Shaping a nanobody interface against a Sphingobacterium DUF2283 protein

A binder at this site has to cover nonpolar side chains without stranding the charges that lie among them. The target, a DUF2283 domain-containing protein from Sphingobacterium, presents helical leucine, isoleucine and alanine residues mixed with acidic and basic ones, beside a strand that carries a tyrosine and a glutamate. Burying the oily groups is generally favorable, but a polar group that loses its water needs a new partner.

The target sequence, which may be one domain of the protein: MPKTKSAIRVKDTEGLTHIIYLDSIVSYHERKDDKGIINGSEIELKNGKCVAVMIRLDNLIDVLARAKAGISET

The starting nanobody (VHH): QVQLVESGGGLVRTGGSLRLSCAASGSDFSNYYFKWYRQAPGLQREWIATIIDNKFSGYASSVEGRFTGSRENEETVYLYLNNLEPEDTAVYYCEVVNIDTGASYWGQGTQVTVSS

All structures here are predictions, and changes in binding are computed from them rather than measured. Numbering runs sequentially along each chain and follows no antibody scheme. Each mutant is built on the template, the best design so far, and compared with it. Target residues are labeled as such, and all others belong to the nanobody.

In the starting model, Y33 and K35 of the first binding loop, CDR1, meet the aspartates of a target helix. Framework residue W47 joins T50 and I52 of CDR2 around target I61, while D53 forms a salt bridge with target K68. Farther along the chain, S57 and S61 hydrogen bond to the target strand, and I99 of CDR3 lies near the end of the helix.

The first substitution is S57T in CDR2, where serine makes a backbone hydrogen bond with target Y28. The mutant ranks better and becomes the template. Threonine keeps that bond, while neighboring F56 stops packing against target Y28. The contacts do not explain the gain, though threonine's branched side chain favors an extended backbone and may steady this segment.

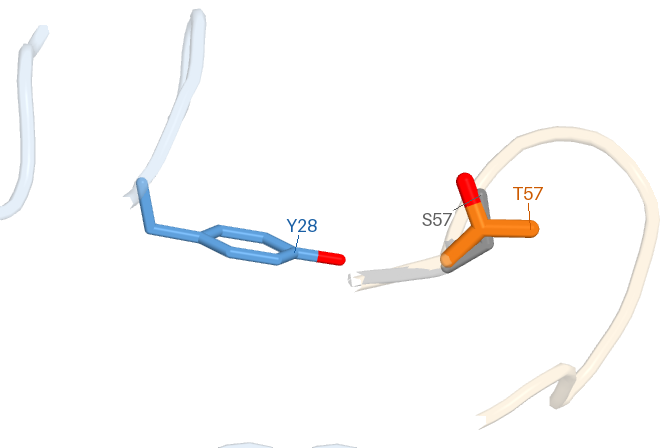
S57T beside target Y28, with the old side chain in gray, the new one in orange and the target in blue. Dashes in these pictures mark polar contacts in a single prediction; the description keeps to bonds found in a majority of the models.

Y59R replaces a CDR2 tyrosine that only grazes target E30 and L57. It ranks far worse. Arginine brushes target L57 and forms no salt bridge with target E30, despite their opposite charges. So little contact is lost that the cause may lie within the nanobody, where the ring could support the loop.

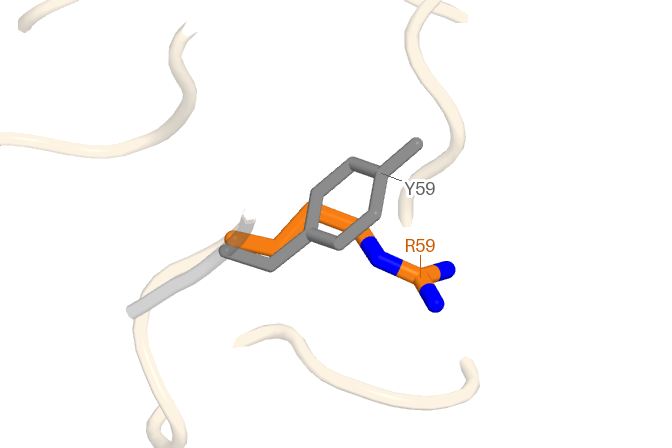
Y59R, with no target residue near enough to be drawn.

K35P/D100S changes the CDR1 lysine that forms salt bridges with target D58 and D62, along with a CDR3 aspartate resting on target I71. This pair ranks far worse than the template. Proline makes no lasting contact, and serine just skims target R66 and I71. Y33 also loses its packing on target D62, and W47 loses a hydrogen bond to target D58, although F56 and I99 gain some packing. Leaving the target's acids without their countercharge is a likely cost, but the substitutions are not tested separately.

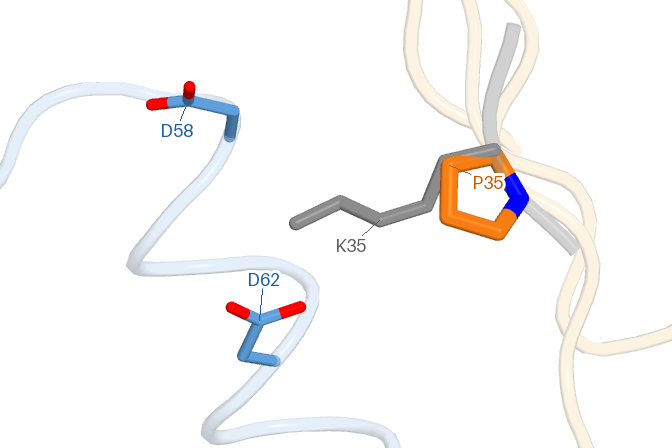
K35P with target D58 and D62.

In Y59H/D100W, the tyrosine lightly touching target E30 and L57 becomes histidine, and the aspartate against target I71 becomes tryptophan. The result ranks worse. Histidine retains a faint contact with target L57, and tryptophan, for all its size, scarcely reaches target A69. The large ring apparently finds little to bury, though either substitution could account for the decline.

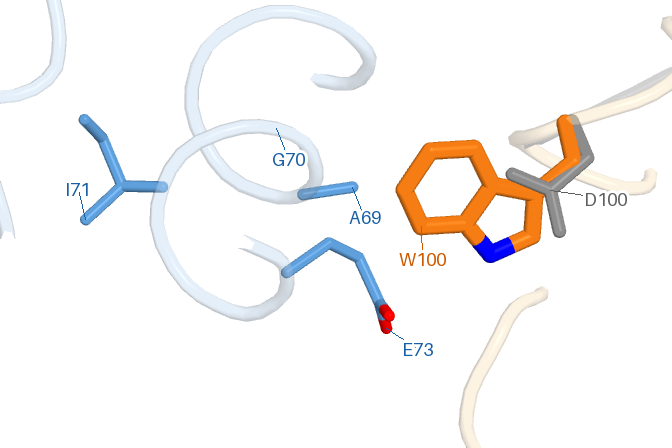
D100W with target A69, G70, I71 and E73.

Y33F/T50L removes the hydroxyl from a tyrosine that hydrogen bonds to target D62 and packs against target D62 and A65. It also enlarges the threonine lying on target I61. The mutant ranks far worse. The nanobody adopts a different pose, with F33 against target N59, D62 and V63, and L50 against target D62. A missing hydrogen bond, crowding by leucine, or both may displace it.

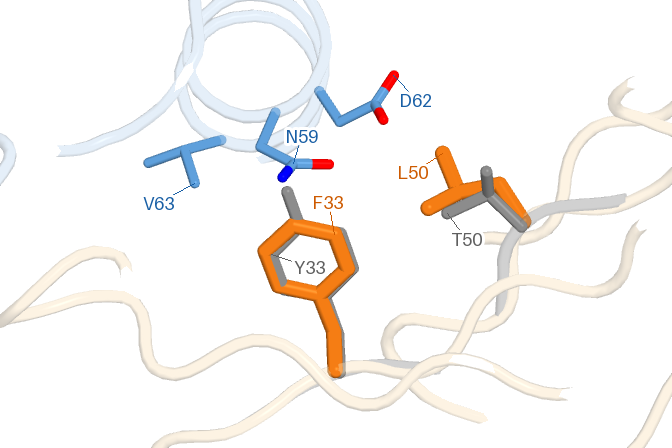
Y33F/T50L near target N59, D62 and V63, with the old binder laid onto the new pose.

Y33L changes only the tyrosine that contacts target D62 and A65. It too ranks far worse. Leucine hardly meets either residue, and I99 slips from target A69 to A65. New contacts elsewhere, including a hydrogen bond from T50 to target D58, do not compensate. Leucine probably lacks both the reach and the polar tip that suit this spot.

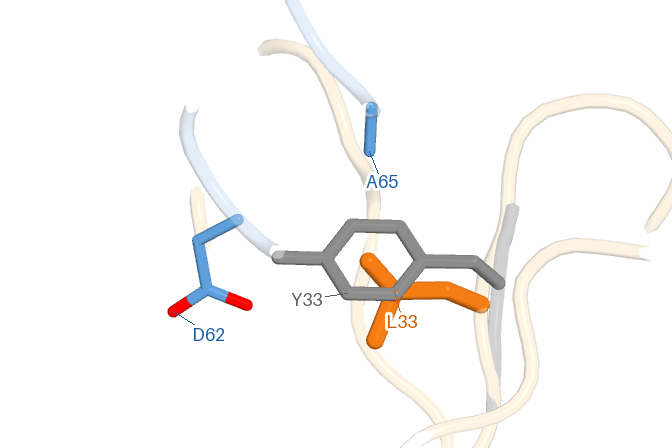
Y33L with target D62 and A65.

With Y33A, the ring lying over target D62 and A65 is cut back to a methyl group. The ranking is far worse, and the complex has no reliable predicted arrangement. New contacts therefore cannot be assigned, but an alanine side chain would supply little packing and no hydrogen bond.

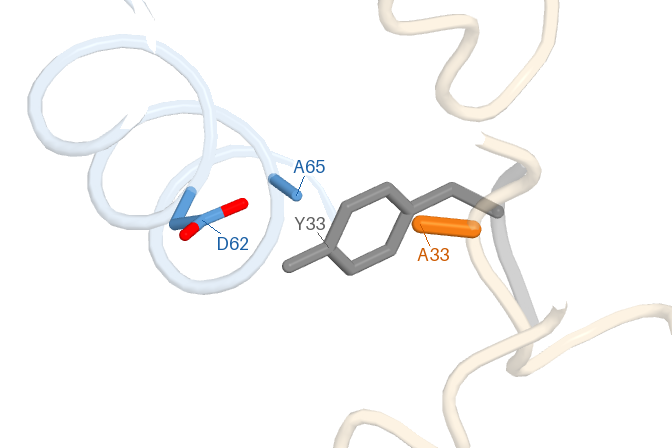
Y33A laid onto the template's pose, with target D62 and A65.

Y33R puts a positive charge in place of the tyrosine that hydrogen bonds to the negative target D62. This mutant ranks far worse, and its placement on the target is uncertain. Arginine can pair with aspartate in principle, but its long, flexible chain may be a poor stand-in for a rigid ring lying against the helix.

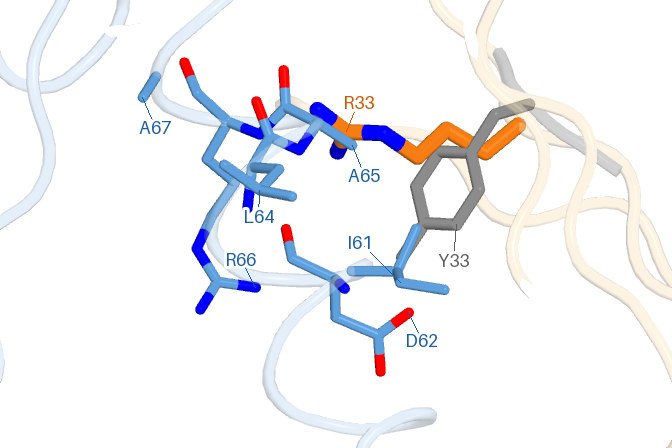
Y33R overlaid on the template's pose, among target residues including D62, A65 and R66.

T50V/T57V swaps hydroxyl for methyl in two CDR2 threonines, one packed against target I61 and the other bonded through the backbone to target Y28. The pair ranks far worse, with no dependable pose. Since valine has nearly the shape of threonine, one or both hydroxyls may matter, perhaps for organizing the loop.

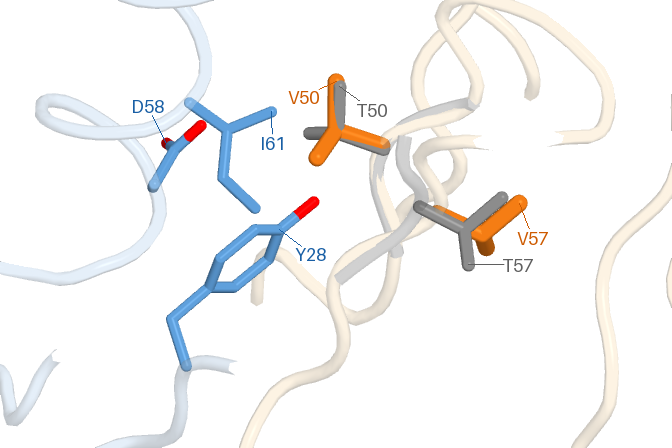
T50V/T57V placed on the template's pose, with target Y28, D58 and I61.

I52V/G58K shortens the isoleucine covering target I61, L64 and A65, and adds a long side chain to a CDR2 glycine that just meets target Y28 and I61. It ranks far worse. No trustworthy arrangement emerges, so thinner nonpolar packing and a lack of room for lysine both remain conjectures.

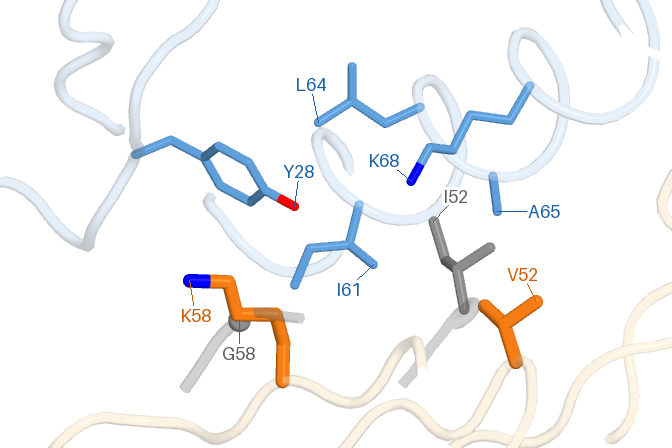
I52V/G58K with target Y28, I61, L64, A65 and K68.

F56L exchanges the CDR2 ring that rests against target L22 and K68 for a smaller, branched side chain. The mutant ranks worse. Leucine settles against target Y28 and L64 instead, and I52 loses its own contact with target L64. Being nonpolar seems insufficient here, and phenylalanine's longer, flatter shape probably fits better beside its neighbors.

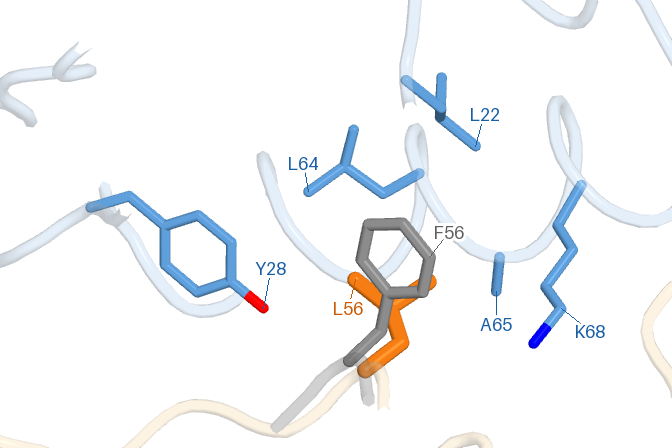
F56L with target L22, Y28, L64, A65 and K68.

Y33V places a short, branched residue where tyrosine engages target D62 and A65. It ranks far worse and leaves the pose unresolved. As with leucine and alanine, the likely shortcoming is that valine cannot both cover the helix and donate a hydrogen bond to its aspartate.

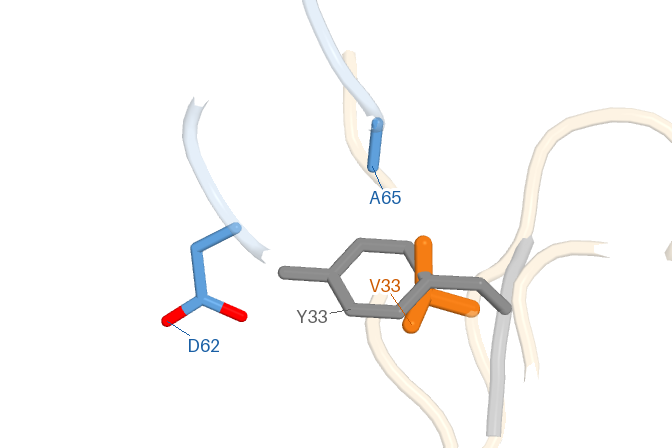
Y33V superimposed on the template's pose, with target D62 and A65.

K35F/F56Y trades the lysine paired with target D58 and D62 for an aromatic ring, and adds a hydroxyl to the ring on target L22 and K68. Together they rank far worse, and the nanobody cannot be placed with confidence. Phenylalanine would offer the acids no countercharge, a problem shared with K35P, although F56Y may also contribute.

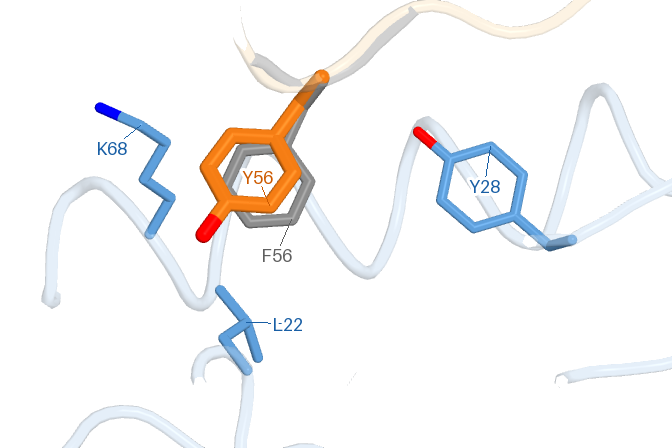
F56Y laid onto the template's pose, with target L22, Y28 and K68.

I99A/D100V alters adjacent CDR3 residues, the isoleucine against target R66 and A69 and the aspartate against target I71. This mutant ranks better, so both substitutions join S57T in the template. Alanine packs against target A65, while valine only brushes target A69 and I71. W47 loses its hydrogen bond to target D58, and S61 its packing on target E30. Added contact does not explain the gain. A smaller residue at 99 may seat the loop more comfortably, or removing the charge at 100 may lower the cost of shedding water, but neither effect is isolated.

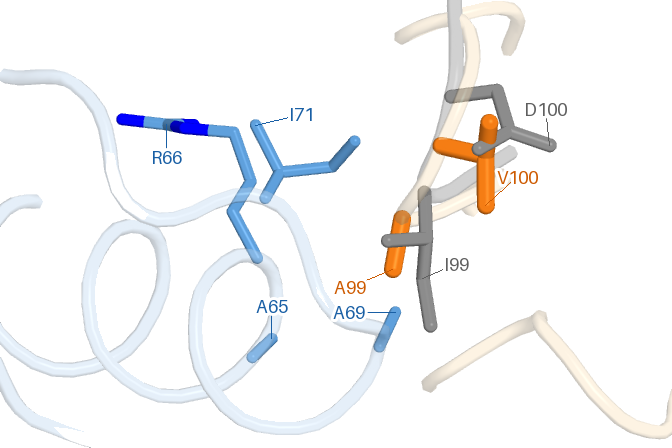
I99A/D100V with target A65, R66, A69 and I71.

On this template, Y33N/V100P replaces the tyrosine at target D62 and A65 and the valine skimming target A69 and I71. The combination ranks far worse. Asparagine makes only glancing contact with target D62 and A65. Proline does pack against target A69 and I71, and I52 and F56 gain contacts with target K68 and Y28, respectively. Given the single substitutions at 33, losing tyrosine is a plausible cause, with asparagine too short to take over its hydrogen bond. Proline's share is unknown.

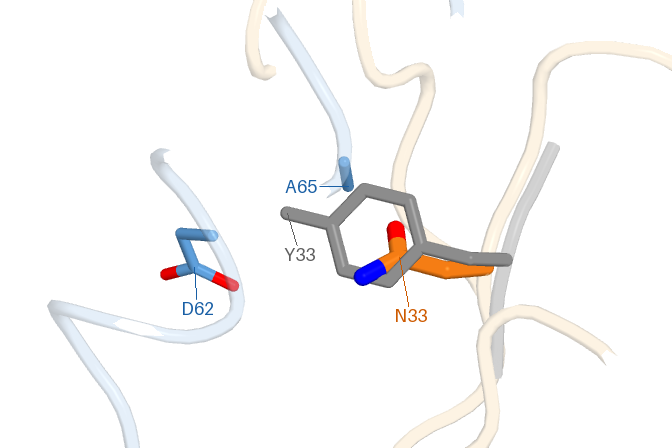
Y33N with target D62 and A65.

T50S/G58H trims the threonine on target I61 and puts a ring on the glycine bordering target Y28 and I61. It ranks far worse. Serine still touches target I61, and histidine packs against target Y28 and I61 while hydrogen bonding to the former. However, I52 leaves target L64, F56 leaves target L22, and the salt bridge between D53 and target K68 breaks. The new local contacts may come at the price of shifting the rest of CDR2.

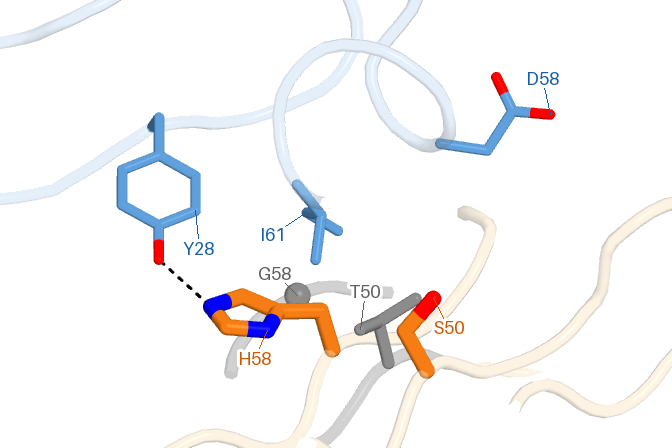
T50S/G58H with target Y28, D58 and I61.

F56G/A99Y removes the ring from target L22 and K68 and enlarges the alanine on target A65. Against the template, it ranks far worse. Glycine holds no stable contact, and I52 loses target L64, although Y99 covers target A65 and A69 and T57 now packs against target Y28. The result is consistent with F56L in suggesting that the ring at 56 matters, but bulk at 99 could add to the penalty.

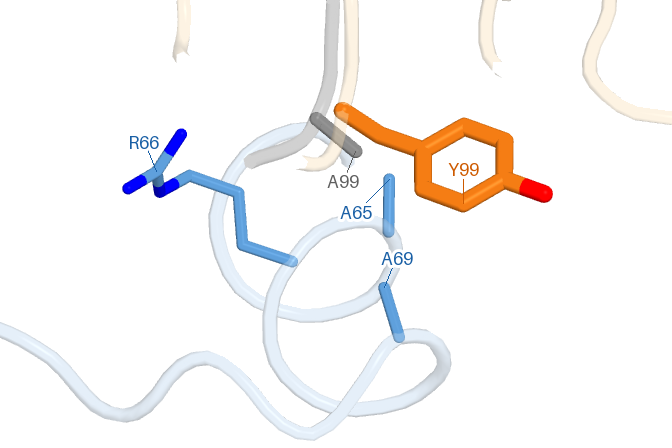
A99Y with target A65, R66 and A69.

K55F/G58S changes two CDR2 residues with only marginal contacts, the lysine near target D23 and the glycine near target Y28 and I61. The mutant ranks far worse and yields no settled pose. Every mutant with a side chain at 58 has fared this way, which suggests a need for glycine's small size or backbone freedom. Each also carries another substitution, so that reading is tentative.

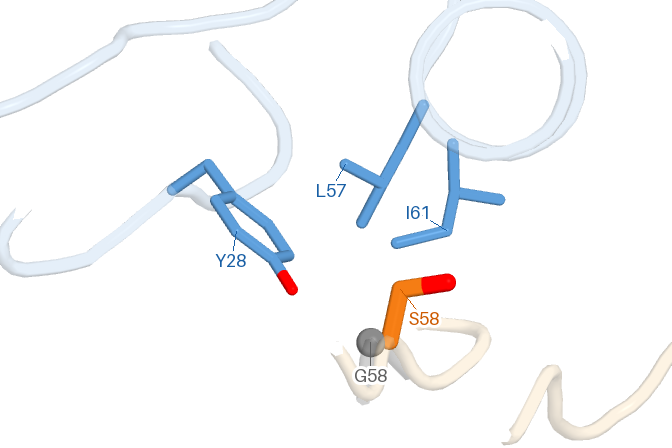
G58S with target Y28, L57 and I61.

V100Y installs an aromatic ring where valine lightly meets target A69 and I71. It ranks about the same, and the template keeps valine. Y100 packs against both residues and makes a backbone hydrogen bond with target R66, but A99 loses contact with target A65. The gains and the loss may cancel at this edge of the interface.

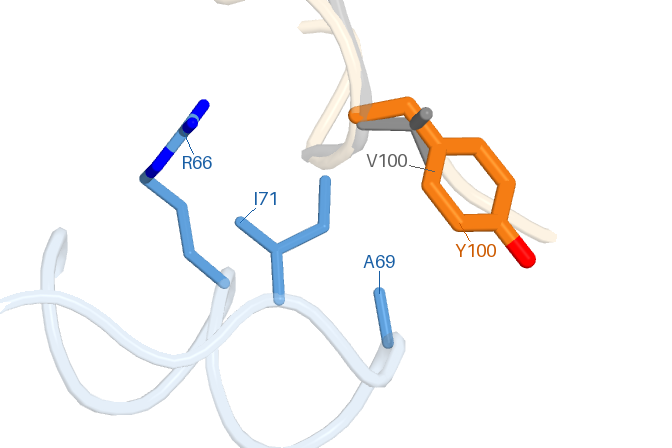
V100Y with target R66, A69 and I71.

The best design overall is S57T/I99A/D100V, which ranks far better than the starting nanobody and has a confidently predicted interface.

Its sequence: QVQLVESGGGLVRTGGSLRLSCAASGSDFSNYYFKWYRQAPGLQREWIATIIDNKFTGYASSVEGRFTGSRENEETVYLYLNNLEPEDTAVYYCEVVNAVTGASYWGQGTQVTVSS

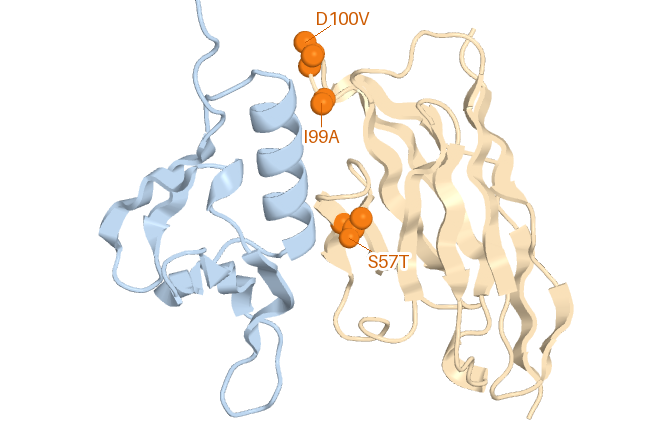
The whole final complex, with the target in pale blue, the nanobody in pale orange and the side chains of S57T/I99A/D100V as orange spheres.

The predictions favor a binder that meets the target helix's charges while covering its nonpolar face. The clearest preference is for tyrosine at 33, whose ring lies on target D62 and A65 and whose hydroxyl can bond to the acid. Beside it, the favored designs keep a positive K35 for target D58 and D62. W47, T50 and I52 cover the patch around target I61, aromatic F56 reaches target L22 and K68, and acidic D53 pairs with that same lysine. Along the target strand, threonine is preferred to serine at 57, and S61 hydrogen bonds to target E30. Support for K35, T50, I52 and G58 comes from paired substitutions, while the roles of W47, D53 and S61 rest on modelled contacts alone.

CDR3 offers more latitude, with the predictions favoring a small residue at 99 together with an uncharged valine or tyrosine at 100. They argue against replacing the rings at 33, 56 and 59 with the alternatives tried, removing the charge at 35, dropping the hydroxyls at 50 and 57 together, or building out from glycine 58. On this surface, extra contacts bring no predicted benefit when the established ones in CDR1 and CDR2 are lost along the way.